Side-chain swaps in a minibinder against sigma-70

The target was RNA polymerase subunit sigma-70 from Actinomycetes, possibly a single domain of it.

Target sequence: MSSPGSGRGPDRLLATGDPAAIVAGRTGVRLAFIAALQLLPARQRAVLTLRDVLAFRTAEVAEMLDTTAAAVDSALRRARSRLAAAGPVEDDLAEPDEEIRRILLDDYVDAFTRADADALVTLLRADVELEMPPIPTWFTGRQAVVGFLTDHVLVPDLWRMEPTQANGQPALVAYQRVDGGRYEAYGVQVLTLIGTRISRITTFIDPSLVPTFGHAPALAT

Starting binder sequence: MRLSRRALRFARDAAELIARFFGIESPKDIRRFEGRIEEIVKEYIRRYGEEELEEFIDYIESLGEEEALYELYKFWRTMTRKMAQ

Predicted structure:
């Protein structure tokens, strides 16, 4: 009963030995978030949802819950603290068909390698977000994301990318061309999908991550 | 702007899902949830278009209830942050 459906080591990298985290395999981040919400006292759960998710004003929430604005603010602070302690349960899971995922990754790699902004546009949702941790969201919207990539990132033959996976999400290890024409590890991109298109690009600019995904720290010329 | 029949049903279903999650039975409060969700959906359509919303609705409808709740929370939180600026 306590054993999760996943027993593979890579699936457990985020699980880090915690039984609850082991249950939180490919789909379990969503379940861990919901479980954390359900573990909040009912008032804290309601206040969090009404204030932070639906953006009702404090006075409106106090009226709905027959309490004071001070009590709403106190409950919100406690709810936020409890959810933060639950770990990284946000946003970033997508579970498309494996074939759709593979085709998307191939198309993404091709567009990025050739610096083809028009091709990239076809892969992105209009509401796409680009983030570069530790900054949670850097750019929002297809025009802003493509504009940034076009102005600062997309250069023909600057990038070589290899598909990989991060917690079951489609991902790419990225190599950047350096002096001498070699390609050296740059970082990892994790893609979040809705349907057949990308809803978020998360870029970890940390070359040391590339070998941890089982890829070489540099590519041969 | 007036929401399509599908978008209105989406907002109603989402409001009912949230109400069940809280154990809230007040029809007045459920309608307030529905109204706020409609505002969020209208703003989404204004920014990104109805085709994007319809694809999102298709995705939500393909999920189990707990997974759908998670994705809806993420969607709403993202939109309400944007609406605040």
């Amino acid at each position: 009963m306590s054993s999760p459906g996943s027993g593979r080591g890579p699936d457990r990298l985020l699980a880090t030995g915690d039984p609850a985290a082991i249950v939180a395999g490919r789909t379990g981040v969503r379940l861990a978030f919901i479980a954390a919400l359900q573990l909040l006292p009912a008032r804290q759960r309601a206040v969090l949802t009404l204030r932070d998710v639906l953006a009702f004003r404090t006075a409106e929430v106090a009226e709905m819950l027959d309490t004071t604005a001070a009590a709403v603010d106190s409950a919100l602070r406690r709810a936020r603290s409890r959810l933060a302690a639950a770990g990284p349960v946000e946003d970033d899971l997508a579970e498309p068909d494996e074939e759709i995922r593979r085709i998307l990754l191939d198309d993404y790699v091709d567009a990025f390698t050739r610096a083809d902004a028009d091709a990239l546009v076809t892969l992105l949702r209009a509401d796409v977000e680009l983030e570069m941790p530790p900054i949670p969201t850097w750019f929002t919207g297809r025009q802003a994301v493509v504009g940034f990539l076009t102005d600062h990132v997309l250069v023909p033959d600057l990038w070589r990318m290899e598909p990989t996976q991060a917690n079951g999400q489609p991902a790419l290890v990225a190599y950047q061309r350096v002096d001498g024409g070699r390609y050296e590890a740059y970082g990892v991109q994790v893609l979040t999908l809705i349907g057949t298109r990308i809803s978020r690009i998360t870029t970890f600019i940390d070359p040391s991550l590339v070998p941890t995904f089982g890829h070489a720290p540099a590519l041969a010329t | 702007m007036r929401l399509s029949r599908r978008a209105l049903r989406f907002a109603r279903d989402a409001a009912e899902l949230i109400a069940r999650f809280f154990g809230i039975e007040s029809p007045k409060d459920i309608r307030r949830f529905e109204g706020r969700i409609e505002e969020i959906v209208k703003e989404y359509i204004r920014r990104y278009g109805e085709e994007e919303l319809e694809e999102f609705i298709d995705y939500i409808e393909s999920l189990g209830e707990e997974e759908a709740l998670y994705e809806l929370y993420k969607f709403w939180r993202t939109m309400t942050r944007k609406m605040a600026q």

All structures and binding outcomes described here were predicted by computer rather than measured.

Round 1 tried R77→Y in the binder's fourth helix, where arginine grazed target D52 and V53. The variant ranked level with the start, which remained the working design. Tyrosine made the same faint contacts, suggesting that neither side chain contributed much.

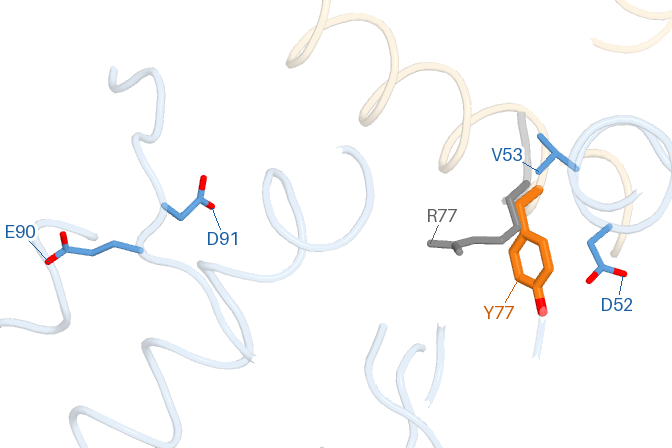
R77→Y near target D52, V53, E90 and D91, with the old side chain in gray, the new one in orange and target residues in blue. Throughout, dashed lines are the polar contacts of just the one model drawn; the text follows the consensus of the predictions, so the two can differ.

Round 2 made Y48→I in the binder's second helix, replacing a tyrosine that lay against target loop residues A126 and D127. This design ranked lower and was dropped. Its pose was too uncertain to assign contacts, but a short, branched isoleucine may have been unable to reach the loop as the ring had.

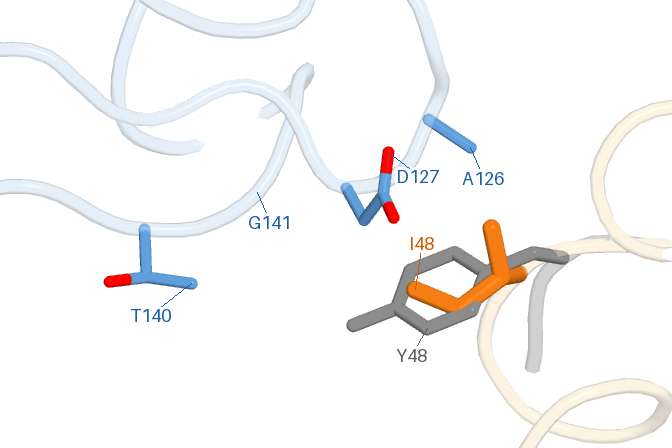
Y48→I beside target A126, D127, T140 and G141.

In round 3, F56→D replaced a phenylalanine in the binder's third helix that lightly brushed target R125 and I194. The swap underperformed by a wide margin in silico and was discarded. No reliable pose emerged, and such light contacts hardly explain so large a loss. The ring may have supported the binder's own hydrophobic core, where a charged aspartate would be costly to bury.

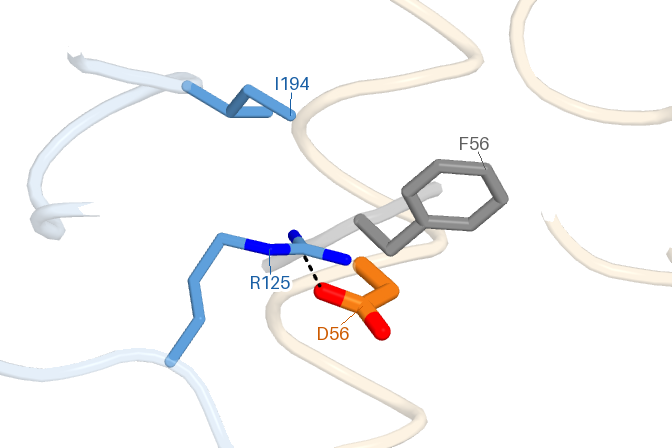
Binder F56→D with target R125 and I194.

Round 4 tested R36→K in the second helix. The arginine rested on target L54 and F56 and hydrogen-bonded to the target backbone at L54 and A55. Lysine ranked lower, so arginine stayed. The variant could not be placed with confidence. Since both residues are positive, the difference probably lay in arginine's flat guanidinium group, which can bridge neighboring backbone carbonyls while lying against nonpolar side chains.

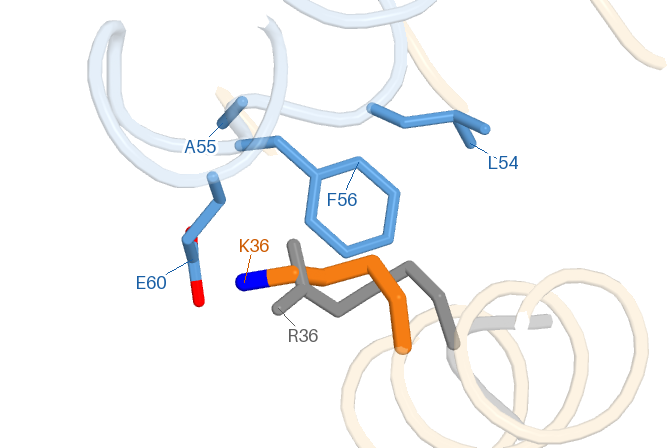
R36→K next to target L54, A55, F56 and E60.

Round 5 introduced F22→I in the binder's first helix, where phenylalanine sat against R45, A46 and T49 on a target helix. The variant far outperformed the start in silico and became the working design. Isoleucine kept those partners and added target L50, while binder I18 gained contact with target L54. A more compact hydrophobic side chain probably let the helices nest more closely.

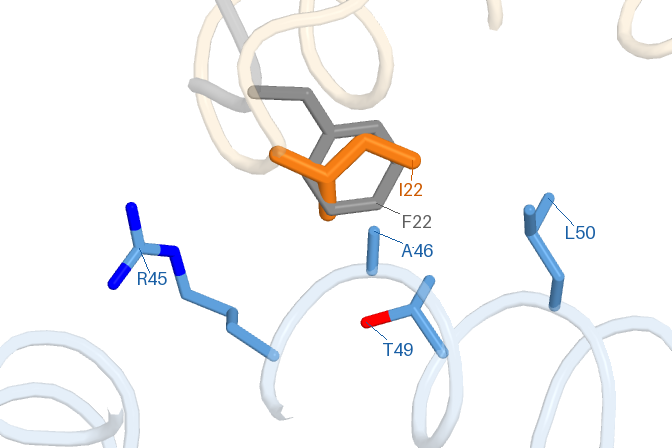
F22→I among target R45, A46, T49 and L50.

Round 6 applied I22→H to that isoleucine, which touched target R45, A46, T49 and L50. Histidine ranked far lower, and I22 was retained. The new ring met target A46 and hydrogen-bonded to T49 but lost R45 and L50. Elsewhere, binder K28 formed a salt bridge with target E63. The added polar interactions apparently could not make up for the loss of a snug nonpolar fit.

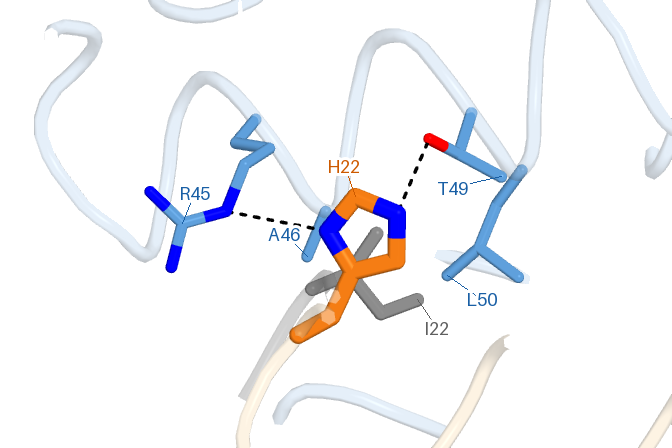
I22→H among target R45, A46, T49 and L50.

Round 7 brought R32→W to the second helix, where arginine formed a salt bridge with target E63 and leaned on M64. The result underperformed the working design in silico and was set aside. Tryptophan lay across target F56, E60 and M64, but the salt bridge was gone. Beside these acidic residues, a complementary charge seemed to be worth more than a broad ring.

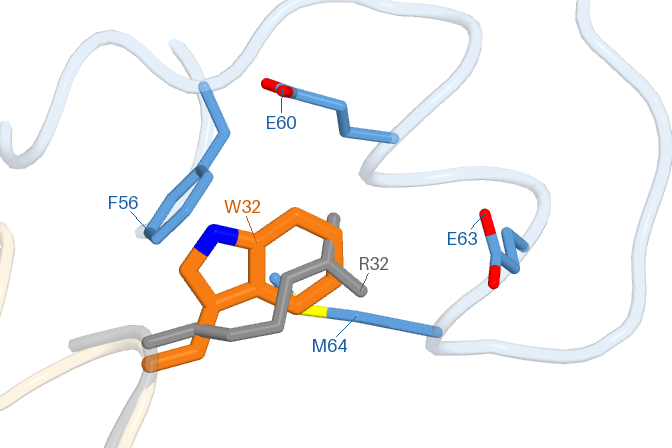
R32→W with target F56, E60, E63 and M64.

In round 8, K82→D reversed the charge of a fourth-helix lysine that touched and hydrogen-bonded to target T140. The ranking hardly moved, and the swap was not kept. Aspartate found no lasting partner. Binder F33 and I37 gained contact with target L54 as binder T80 lost it, and binder R77 settled against target V53. The link to T140 was probably either dispensable or offset by these adjustments.

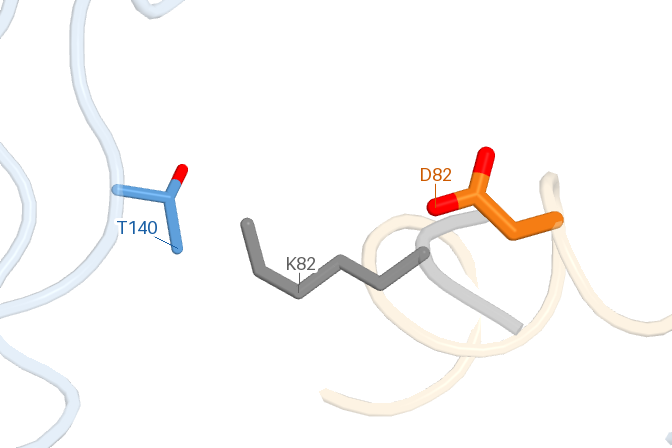
K82→D beside target T140.

Round 9 tried F33→I in the binder's second helix, where phenylalanine pressed against target L50, F56 and M64. It ranked higher, and the working design now carried F22→I + F33→I. Isoleucine held on to target L50 and M64 but gave up F56, and binder I18 lost its contact with target L54. The contacts alone do not explain the gain, though a smaller side chain may have fitted this hydrophobic patch with less strain.

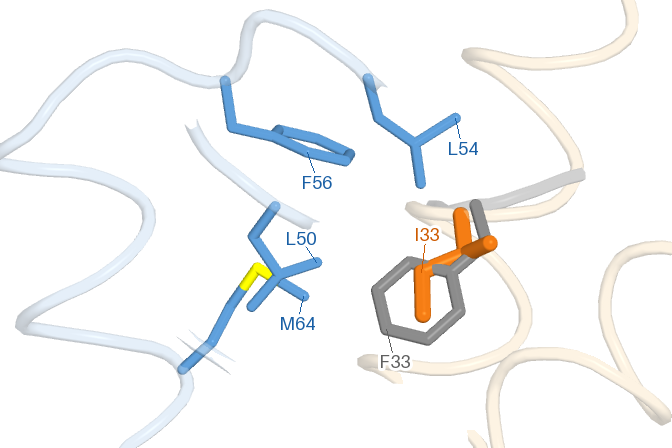
Binder F33→I among target L50, L54, F56 and M64.

Round 10 repeated R77→Y on the new working design, whose arginine still only skimmed target D52 and V53. The two designs ranked about equally, so R77 stayed. This time tyrosine lay against target E90 and L93, and binder R81 hydrogen-bonded to the backbone of target D52. Binder E52, however, lost its backbone hydrogen bond to target R125, so gains and losses may have cancelled.

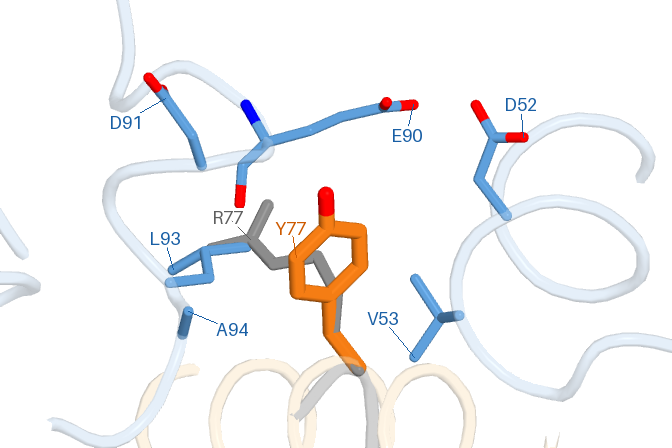
R77→Y near target D52, V53, E90 and L93, with the old binder overlaid on the new pose.

Round 11 made E71→D in the fourth helix, shortening a glutamate that sat close to the likewise negative target D91. The variant was on a par with the working design and was not adopted. Aspartate formed a salt bridge with target R30, binder Y59 hydrogen-bonded to that same arginine, and binder F21 reached target I34. Meanwhile, binder Y44 lost its hydrogen bond to target D127, and binder E52 lost its salt bridge and backbone hydrogen bond to target R125. Better local charge pairing seemed to come at a cost elsewhere.

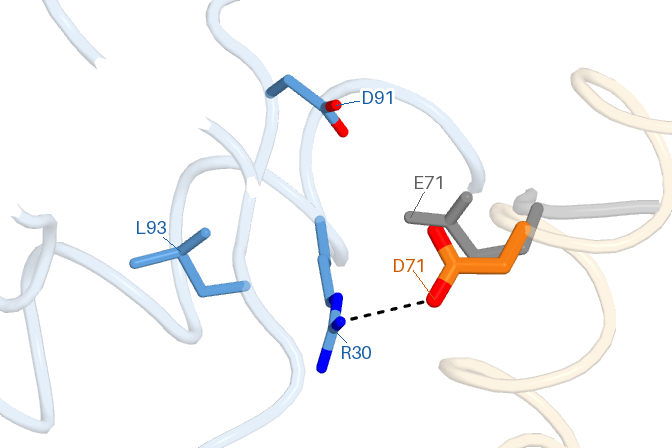
E71→D with target R30, D91 and L93.

Round 12 used E71→Q, neutralizing the same glutamate near target D91. The ranking was essentially unchanged, and E71 remained. Glutamine only just reached target R30, the binder shifted, and binder Y44 lost its hold on target R125 and D127. Taken with the aspartate result, this suggested that the repulsion at position 71 was not a major limitation.

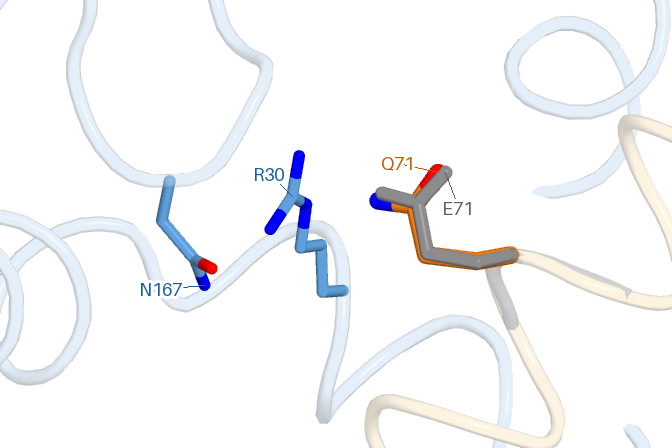
E71→Q near target R30 and N167, with the old binder overlaid on the new pose.

In round 13, E55→D shortened a third-helix glutamate that formed salt bridges with target R125 and R197. It ranked neither clearly higher nor lower and was not carried forward. Aspartate had no persistent contact with the target, and binder E52 lost its hydrogen bond to the backbone of target A126. The E55 bridges appeared expendable, perhaps because binder E52 paired with the same arginines.

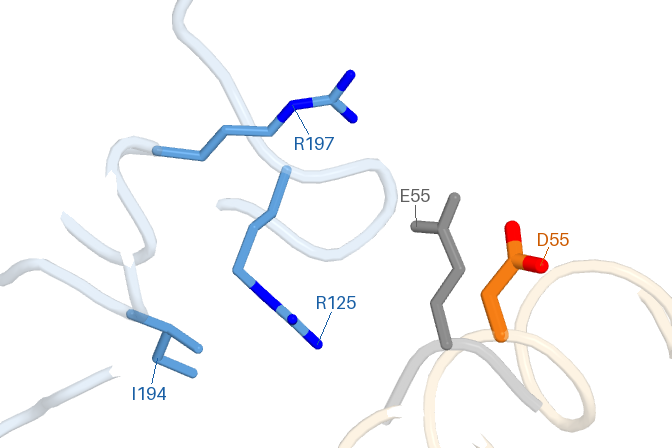
E55→D beside target R125, I194 and R197.

Round 14 tested E51→K at a third-helix glutamate with no regular partner on the target. The variant roughly tied with the working design, which was left as it was. Lysine grazed target R197, and binder Y70 gained a hydrogen bond to the backbone of target D92. The position was probably too peripheral for its charge to matter much.

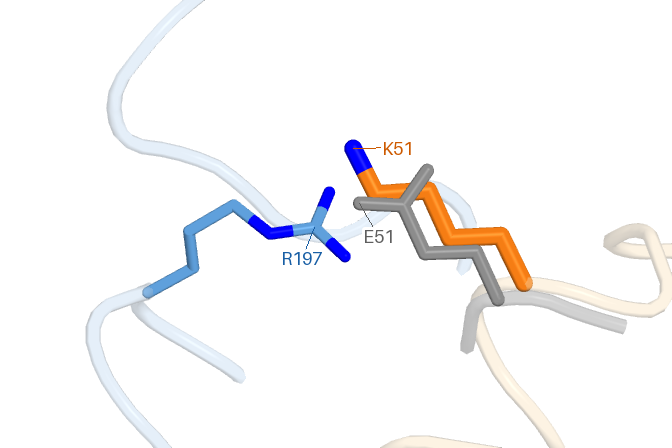
E51→K near target R197.

Round 15 introduced Y59→K in the third helix, where tyrosine rested on target I194. Performance in silico was about the same, and Y59 was kept. Lysine made no stable contact, and the binder moved, bringing its F21 against target I34 and its E66 against target L31 while its Y44 left target R125 and D127. The new packing may have compensated for what was lost.

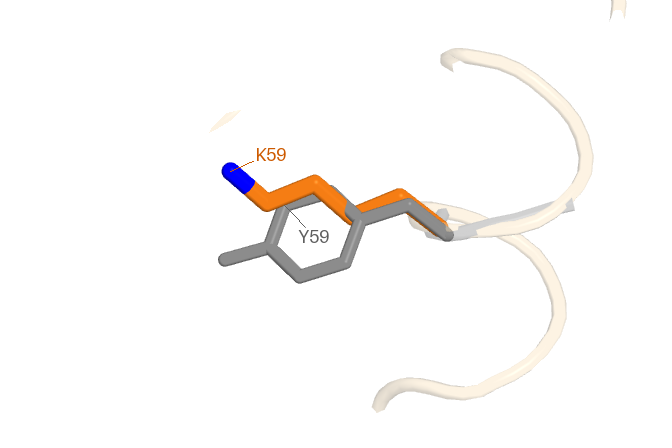
Y59→K with the old binder overlaid on the new pose and no target residue near enough to draw.

Round 16 applied E51→Y to the third-helix glutamate that lacked a consistent target contact. The variant ranked alongside the working design and did not replace it. Tyrosine found no steady partner either, though the pose shifted and binder Y44 again parted from target R125 and D127. With acidic, basic and aromatic residues all faring alike, position 51 seemed to add little to predicted binding.

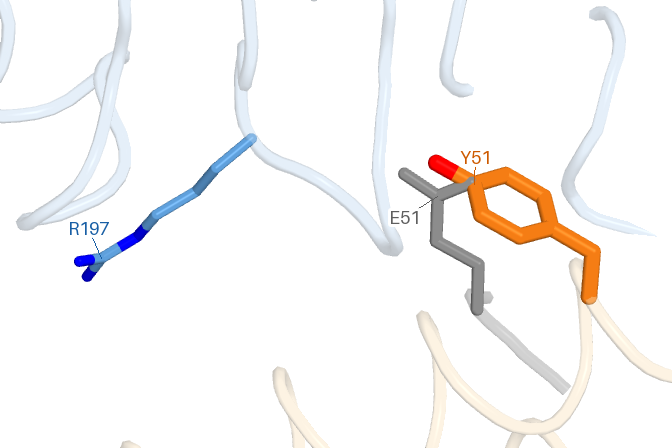
E51→Y near target R197.

Round 17 made K74→A in the fourth helix, trimming a lysine that lay near the positive target R200. The ranking held steady, and the swap was not taken up. Alanine made only glancing contact with R200, while binder I33 gained contact with target F56. Any repulsion had probably been mild, as it often is between flexible side chains exposed to water.

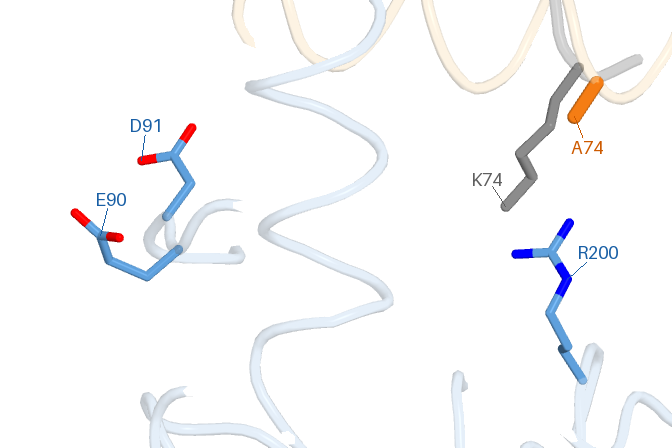
K74→A with target E90, D91 and R200.

The best design overall was the working design from round 9, carrying F22→I + F33→I. It ranked far higher than the start, and its interface was predicted with confidence.

Final binder sequence: MRLSRRALRFARDAAELIARFIGIESPKDIRRIEGRIEEIVKEYIRRYGEEELEEFIDYIESLGEEEALYELYKFWRTMTRKMAQ

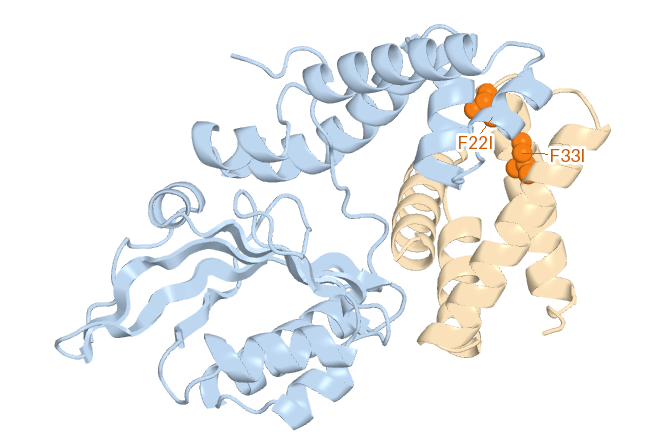
The whole final complex, with the target in pale blue, the binder in pale orange and the side chains from F22→I + F33→I as orange spheres.

Against this target, the predictions favored compact hydrophobic side chains facing the surface around target A46, T49, L50 and M64. Isoleucine ranked higher than phenylalanine at binder positions 22 and 33, with the larger effect at 22. They also favored keeping binder R32 opposite target E63, binder R36 on the target backbone at L54 and A55, binder Y48 against target A126 and D127, and binder F56, possibly for the fold's sake. Binder F21, Y70, Y73 and W76 provided further aromatic packing, and binder E52 paired with target R125 and R197, but none of these was swapped, so their preferences remained untested.

The predictions disfavored histidine at binder position 22 and aspartate at 56 most strongly, followed by tryptophan at 32, lysine at 36 and isoleucine at 48. Binder positions 51, 55, 59, 71, 74, 77 and 82 tolerated the swaps tried without benefiting from them. An added hydrogen bond or a removed like charge was not enough to raise predicted binding, and the gains came from changing the size and shape of hydrophobic residues already at the interface.